The starting design was a nanobody of 117 residues, modelled against a regulatory LuxR family protein from Sedimentibacter. Structures and binding effects alike were predicted from computer-generated interfaces, and none was measured. Both chains are numbered sequentially, without an antibody numbering scheme.

Starting design: QVQLQESGGGLVQPGGSLRLSCAASGSTISSYTMGWYRQAPGKQRELVAAINSNGITIYADSVKGRFTISRDNAKNTVYLQMNSLKPEDTAVYYCTAADFRRRKQYWGQGTQVTVSS

Target: MFDKLKKILIPDKNNSEEVDEGQITGMREPDIDSERLERVSRLTPREYQLYLLLLEGYSLRECADRLNVKYPTANTHMTSMYKKLEIKTRAELIIKYRDIRNH

The predicted pose of the binder on its target:
Amino acid sequence: MFDKLKKILIPDKNNSEEVDEGQITGMREPDIDSERLERVSRLTPREYQLYLLLLEGYSLRECADRLNVKYPTANTHMTSMYKKLEIKTRAELIIKYRDIRNH
Amino acid sequence: QVQLQESGGGLVQPGGSLRLSCAASGSTISSYTMGWYRQAPGKQRELVAAINSNGITIYADSVKGRFTISRDNAKNTVYLQMNSLKPEDTAVYYCTAADFRRRKQYWGQGTQVTVSS
Repeated sequence: MFDKLKKILIPDKNNSEEVDEGQITGMREPDIDSERLERVSRLTPREYQLYLLLLEGYSLRECADRLNVKYPTANTHMTSMYKKLEIKTRAELIIKYRDIRNH
Repeated sequence: QVQLQESGGGLVQPGGSLRLSCAASGSTISSYTMGWYRQAPGKQRELVAAINSNGITIYADSVKGRFTISRDNAKNTVYLQMNSLKPEDTAVYYCTAADFRRRKQYWGQGTQVTVSS
């Protein structure tokens, strides 16, 4: 009850106006480079290994061999990775993410 | 909430080195994506380097091989080691912290780096 009243009395999205009054340069929406790095941080260790191999140009079947998993397992990892990176194709992976890797 | 204070800027000759520091207060940065941006007079602000919570980095092509971003979560601080400095590196350098739970990116006030003879 009380939480619902507070919700009604405090309009949502006042958080942009809750930026400290003395410093306006201190808060904005995350930029695309920070977003891409965050997405990569969400990959599991196996997904990140696959990510690196795909960026090096290996086929998914070659990735499966190198990771010592069966092809359907590698495909599951790739599907999960693509979803987390918000891409649909290998071309998008290369175009949007080839600058983000630490070997 | 998060406050970022840059330091380490100054005047340096071409070929010289500087190390920028960014001390964060008000929150721990261990889960944040941290970054360095720069802006020269009359130009748009551009990414220099960024580092996520797992230590994975990106660099602008213009600084790759010369600059190194690092983080020390125990000191709540991020660094930019700048080597082989060139006049085109002259800019105000800004530290950033991206909090994806709140979807906010915090910015410091900047530190001036001037590379000149």

The nanobody lay along the target helix that runs through Asp33 to Ser41. Thr33 of CDR1 rested against the target's Ser34 and Leu37. In CDR2, Asn52 and Asn54 hydrogen-bonded to the helix backbone, while Ile56, Thr57 and Ile58 reached toward the target's Tyr48 and its loop from Asp99 to Asn102. In CDR3, Phe100 sat against the target's Pro30, Ser34, Glu35 and Glu38, Arg103 formed a salt bridge with Glu35, and Gln105 bonded to the loop from Arg28 to Asp31. Each mutant was built on the best design so far, called the baseline, and compared with it.

I58V with Q105R gave a large predicted loss. The shorter Val58 kept the target's Leu37 and Ile100 but no longer reached Asp33 or Asp99. Arg105 made a salt bridge with the target's Asp31 and a hydrogen bond to Ser34, but gave up the glutamine's backbone bonds and its contact with Pro30. The nanobody moved, and its Arg103 parted from the target's Glu35. The new charge pair apparently could not offset these losses, though either replacement may have caused them.

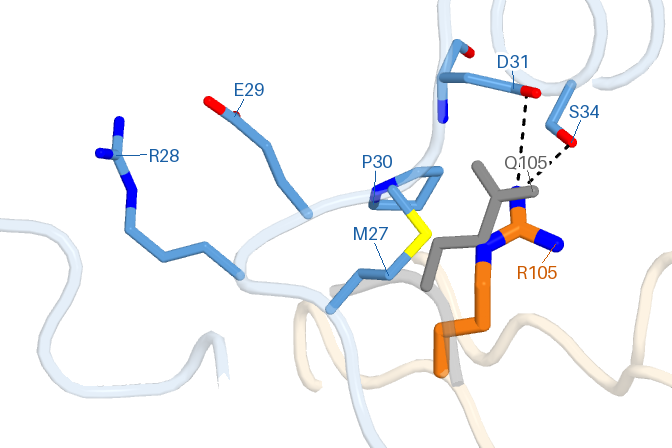
Q105R beside target residues Arg28 to Asp31 and Ser34, with the old side chain in gray, the new one in orange and the target's residues in blue. Throughout, dashed lines are the polar contacts of just the one model drawn; the description keeps to bonds found in a majority of the models.

With S31D and T33V, predicted affinity rose, and this mutant became the baseline. Both positions are in CDR1. Val33 kept the threonine's contacts with the target's Ser34 and Leu37 and added Glu38. Exchanging a hydroxyl for a methyl plausibly suited the nonpolar Leu37. Asp31 only grazed the target's Glu38, where serine had made no steady contact. That pointed toward valine, but the two replacements were not separated.

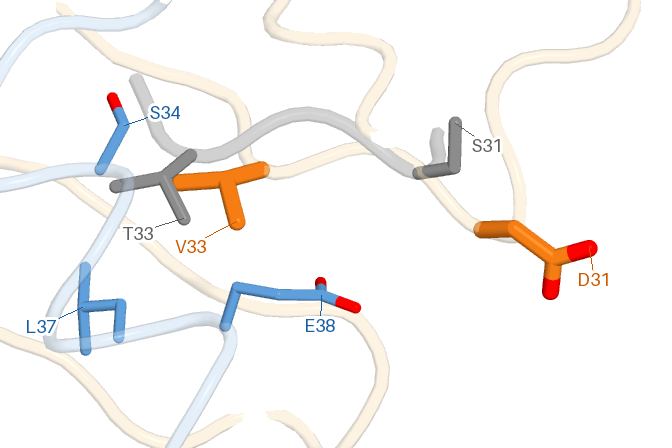
T33V and S31D with the target's Ser34, Leu37 and Glu38.

F100Y was a poorer predicted binder than the baseline. The tyrosine stayed against the target's Glu35 and Glu38 but lost Pro30 and Ser34. Since the only chemical difference was a hydroxyl, the site probably could not take that polar extension with the ring seated as before.

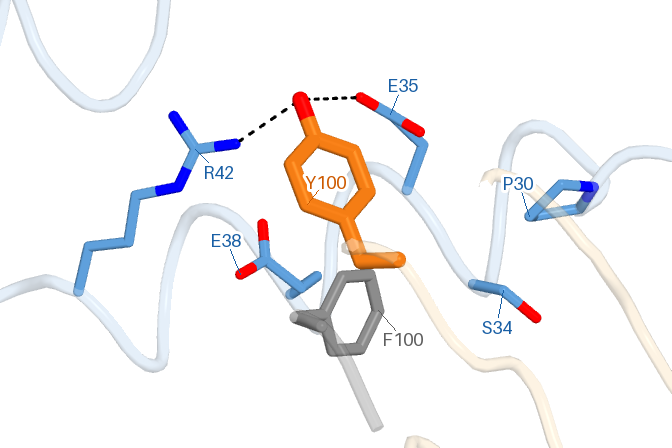
F100Y among the target's Pro30, Ser34, Glu35, Glu38 and Arg42.

The I51T and I58E mutant scored far below the baseline. It could not be placed reliably on the target, so its contacts were unknown. In CDR2, Ile51 had only brushed the target's Leu37, whereas Ile58 had lain against Asp33, Leu37 and Ile100. A glutamate there would put negative charge near the target's Asp33 and Asp99, a plausible cause, although I51T may also have disturbed the nanobody's own packing.

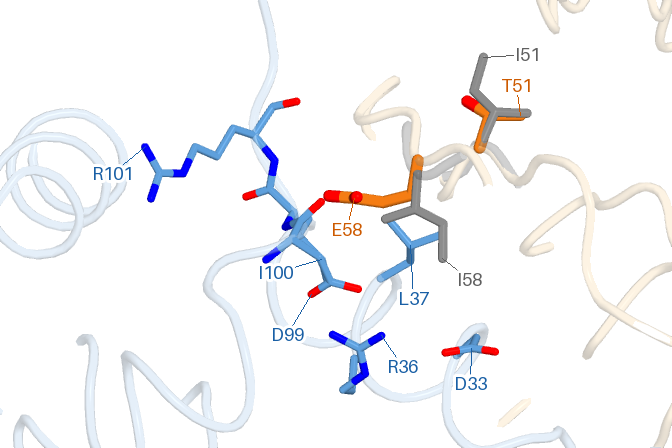
I58E and I51T laid onto the earlier design's pose, near the target's Asp33, Leu37, Asp99 and Ile100.

N54S left predicted affinity about level, and the baseline was kept. Asn54 had rested against the target's Ser41 and hydrogen-bonded to its backbone. The shorter serine hardly reached it, and the nanobody's Ile56 also lost touch with the target's Val40. These contacts seemed to contribute little.

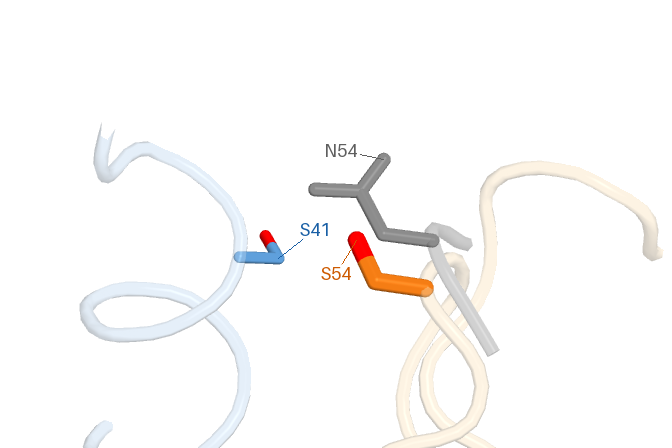
N54S next to the target's Ser41.

I56S also scored about even with the baseline and was not carried forward. Serine traded the isoleucine's packing against the target's Val40 and Tyr48 for a hydrogen bond to Tyr48, and the nanobody's Thr57 gained a main-chain bond with the target's Arg101. The polar contacts may have made up for the lost nonpolar surface.

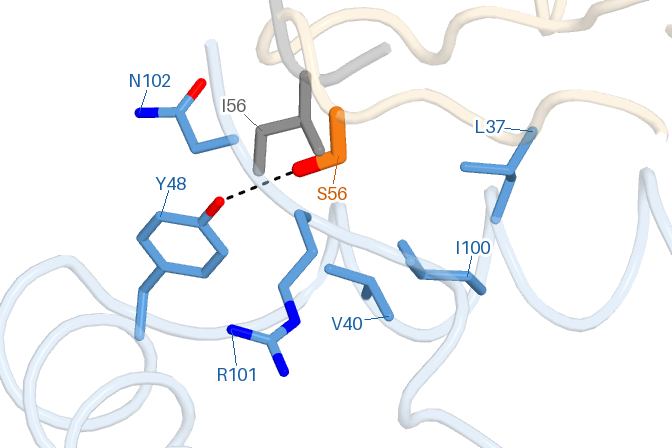
I56S with the target's Leu37, Val40, Tyr48 and Ile100 to Asn102.

Predicted affinity fell steeply with F100P and K104R. Of the target residues around the phenylalanine, Pro100 retained only Glu38. The nanobody settled differently, with Arg104 against the target's Met27, where lysine had skimmed Arg28 and Pro30. Proline both removes the aromatic ring and constrains the backbone, either of which could have upset CDR3.

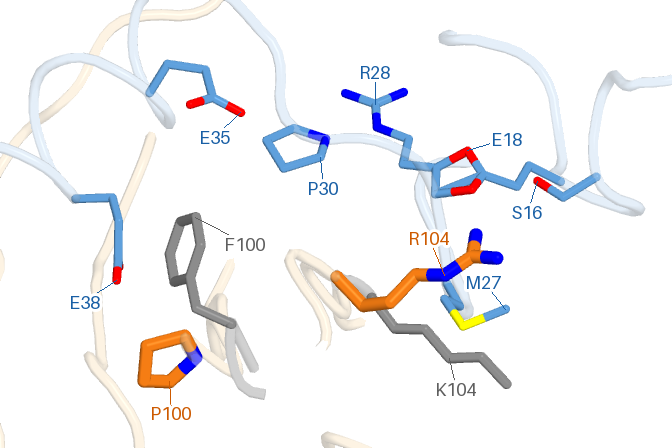
F100P and K104R near the target's Met27, Arg28, Pro30, Glu35 and Glu38.

K104R alone brought no appreciable predicted change, so the baseline stood. Like the lysine, the arginine made only glancing contact with the target's Arg28 and Pro30. This made proline the likelier cause of the preceding loss.

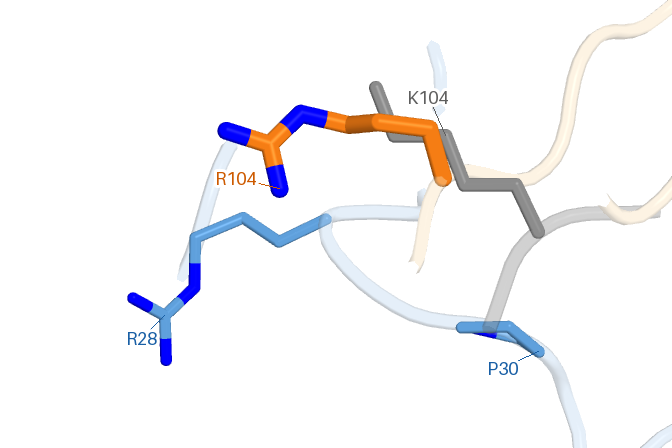
K104R beside the target's Arg28 and Pro30.

V33T with A98T produced a predicted loss. Returning to threonine at position 33 removed the contact with the target's Glu38, while Thr98 in CDR3 met Pro30 as alanine had. The nanobody's Arg103 and Trp107 picked up contacts with the target's Pro30 and Arg28 respectively, but Gln105 lost its bond to the Asp31 backbone. The result fitted a preference for valine at 33, without excluding a cost from Thr98.

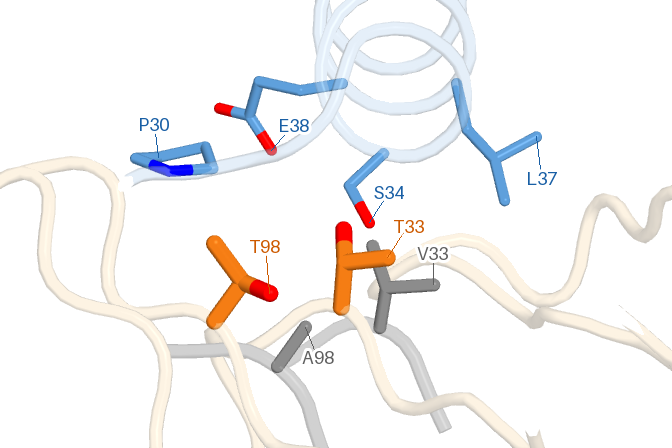
V33T and A98T with the target's Pro30, Ser34, Leu37 and Glu38.

Combining T57K and F100L made a much poorer predicted binder. Leu100 touched the same target residues as phenylalanine, and Lys57, like the threonine, only skirted the target's loop around Arg101. The nanobody's Ile56 lost the target's Val40, while Arg103 and Trp107 gained contacts. These small changes did not explain so large a drop. Leucine may have filled the site less well than a flat ring, or lysine may have been unwelcome near Arg101.

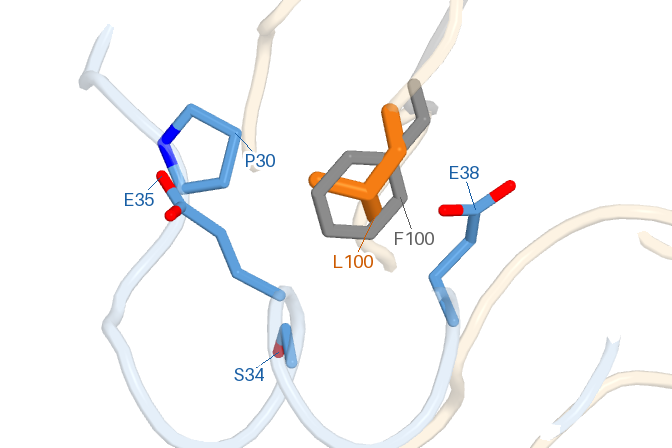
F100L against the target's Pro30, Ser34, Glu35 and Glu38.

For V33A with F100W, the predicted loss was large, and no dependable binding arrangement emerged. Val33 and Phe100 had shared the target's Ser34 and Glu38. Alanine would cover less of this helix face and tryptophan might crowd it, but their effects could not be told apart.

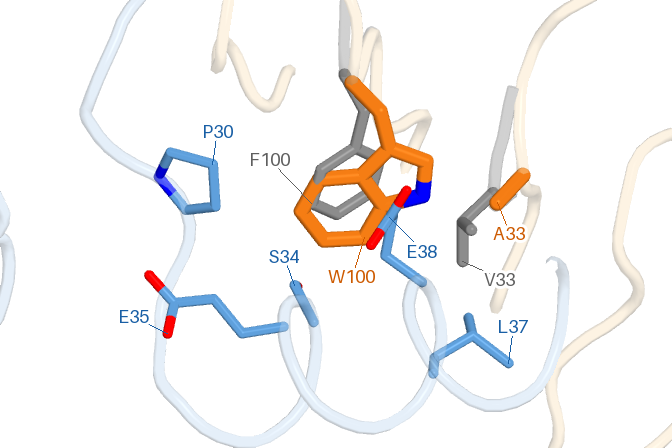
F100W and V33A with the target's Pro30, Ser34, Glu35, Leu37 and Glu38.

N52I scored far below the baseline, and its position on the target was uncertain. Asn52 had nestled against the target's Leu37 and Ser41 and hydrogen-bonded to the Leu37 backbone. An isoleucine side chain cannot make that bond and branches close to its own main chain. Even beside a leucine, the site appeared to need a compact polar group.

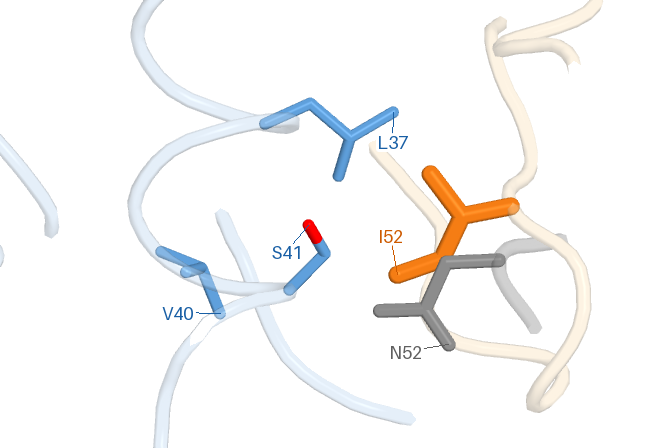
N52I near the target's Leu37, Val40 and Ser41.

G55R and I58M together gave a predicted gain and formed the new baseline. Met58 kept the isoleucine's contacts with the target's Asp33, Leu37 and Ile100. Arg55 bonded through its backbone to the target's Asn102, which glycine had only grazed in the previous baseline. Between them, the nanobody's Ile56 gained contact with the target's Ile100 and Arg101, and Thr57 made a main-chain bond with Arg101. CDR2 seemed to fit this loop more closely, though neither replacement could be credited alone.

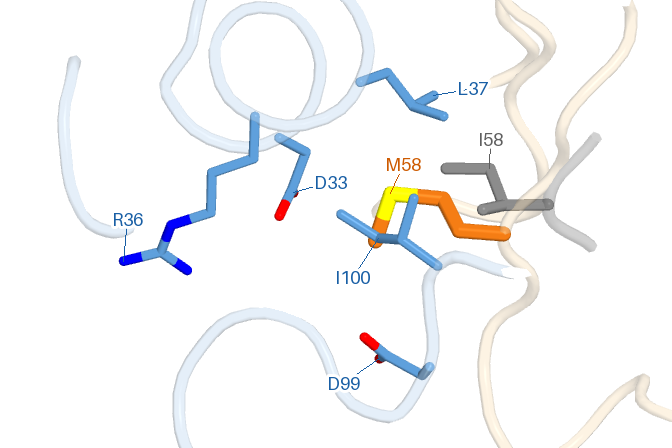
I58M among the target's Asp33, Arg36, Leu37, Asp99 and Ile100.

M58K was a better predicted binder than that baseline and replaced it. Lysine gave up the target's Leu37, stayed against Asp33 and Ile100, reached Asp99 and formed a salt bridge with Asp33. Its hydrocarbon stem could still pack while its positive tip complemented the acidic surroundings. This reading also fitted the earlier predicted losses in mutants carrying the short valine or the negative glutamate here.

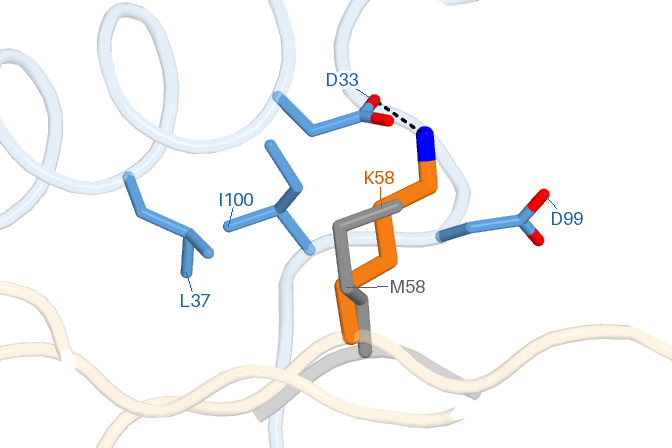
M58K with the target's Asp33, Leu37, Asp99 and Ile100.

With F100S and Q105L, predicted affinity fell sharply, and the complex could not be modelled with confidence. Serine removed the ring that had covered the target's Pro30 and the adjoining helix, and leucine lacked the amide with which Gln105 had bonded to the target's Asp31. Either could have loosened CDR3.

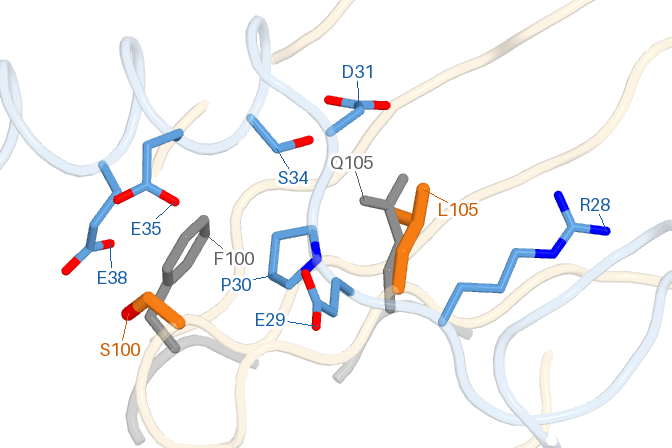
Q105L and F100S laid onto the earlier design's pose, beside the target's Arg28 to Asp31, Ser34, Glu35 and Glu38.

F100N on its own caused a large predicted loss. Asparagine hydrogen-bonded to the target's Ser34 but lost the ring's packing, and the nanobody changed position. Its Arg103 lost the salt bridge with the target's Glu35, Gln105 lost a bond to Asp31, and Tyr106 left Met27. The phenyl ring thus seemed to hold the rest of CDR3 in place.

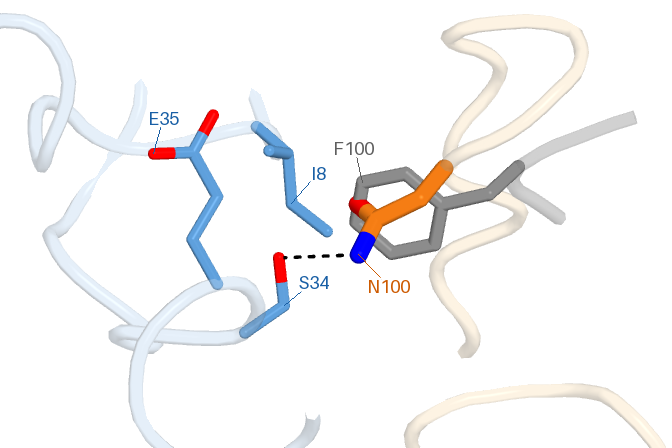
F100N with the target's Ile8, Ser34 and Glu35, the old binder laid onto the new pose.

The best design overall was the M58K mutant, which differed from the start by S31D, T33V, G55R and I58K. It was a far better predicted binder than the starting design, and its interface was modelled with confidence.

Final design: QVQLQESGGGLVQPGGSLRLSCAASGSTISDYVMGWYRQAPGKQRELVAAINSNRITKYADSVKGRFTISRDNAKNTVYLQMNSLKPEDTAVYYCTAADFRRRKQYWGQGTQVTVSS

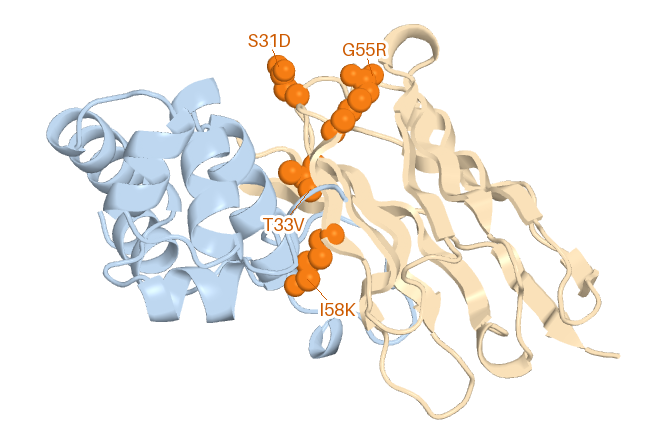
The whole final complex, with the target in pale blue, the binder in pale orange and the side chains that differ from the start as orange spheres.

The predictions favored a nanobody that covered the target helix around Ser34, Leu37 and Glu38 and gripped the loops on either side. The clearest preferences, each backed by a single replacement, were for a plain phenyl ring at binder position 100 against the target's Pro30 and the helix, asparagine at 52 to bond with the Leu37 backbone, and a long, positive lysine at 58 beside Asp33 and Asp99. Paired replacements gave weaker support to a small nonpolar valine at 33, glutamine at 105 against the target's Arg28 to Asp31 loop, and a close fit of binder residues 55 to 57 along Ile100 to Asn102. Binder positions 54, 56 and 104 tolerated the substitutes tried. The predictions argued against giving up Phe100, since every mutant that did so scored lower, and against isoleucine at 52. Less firmly, they disfavored a short or acidic side chain at 58 and any trade of Gln105's hydrogen bonds for charge or nonpolar bulk.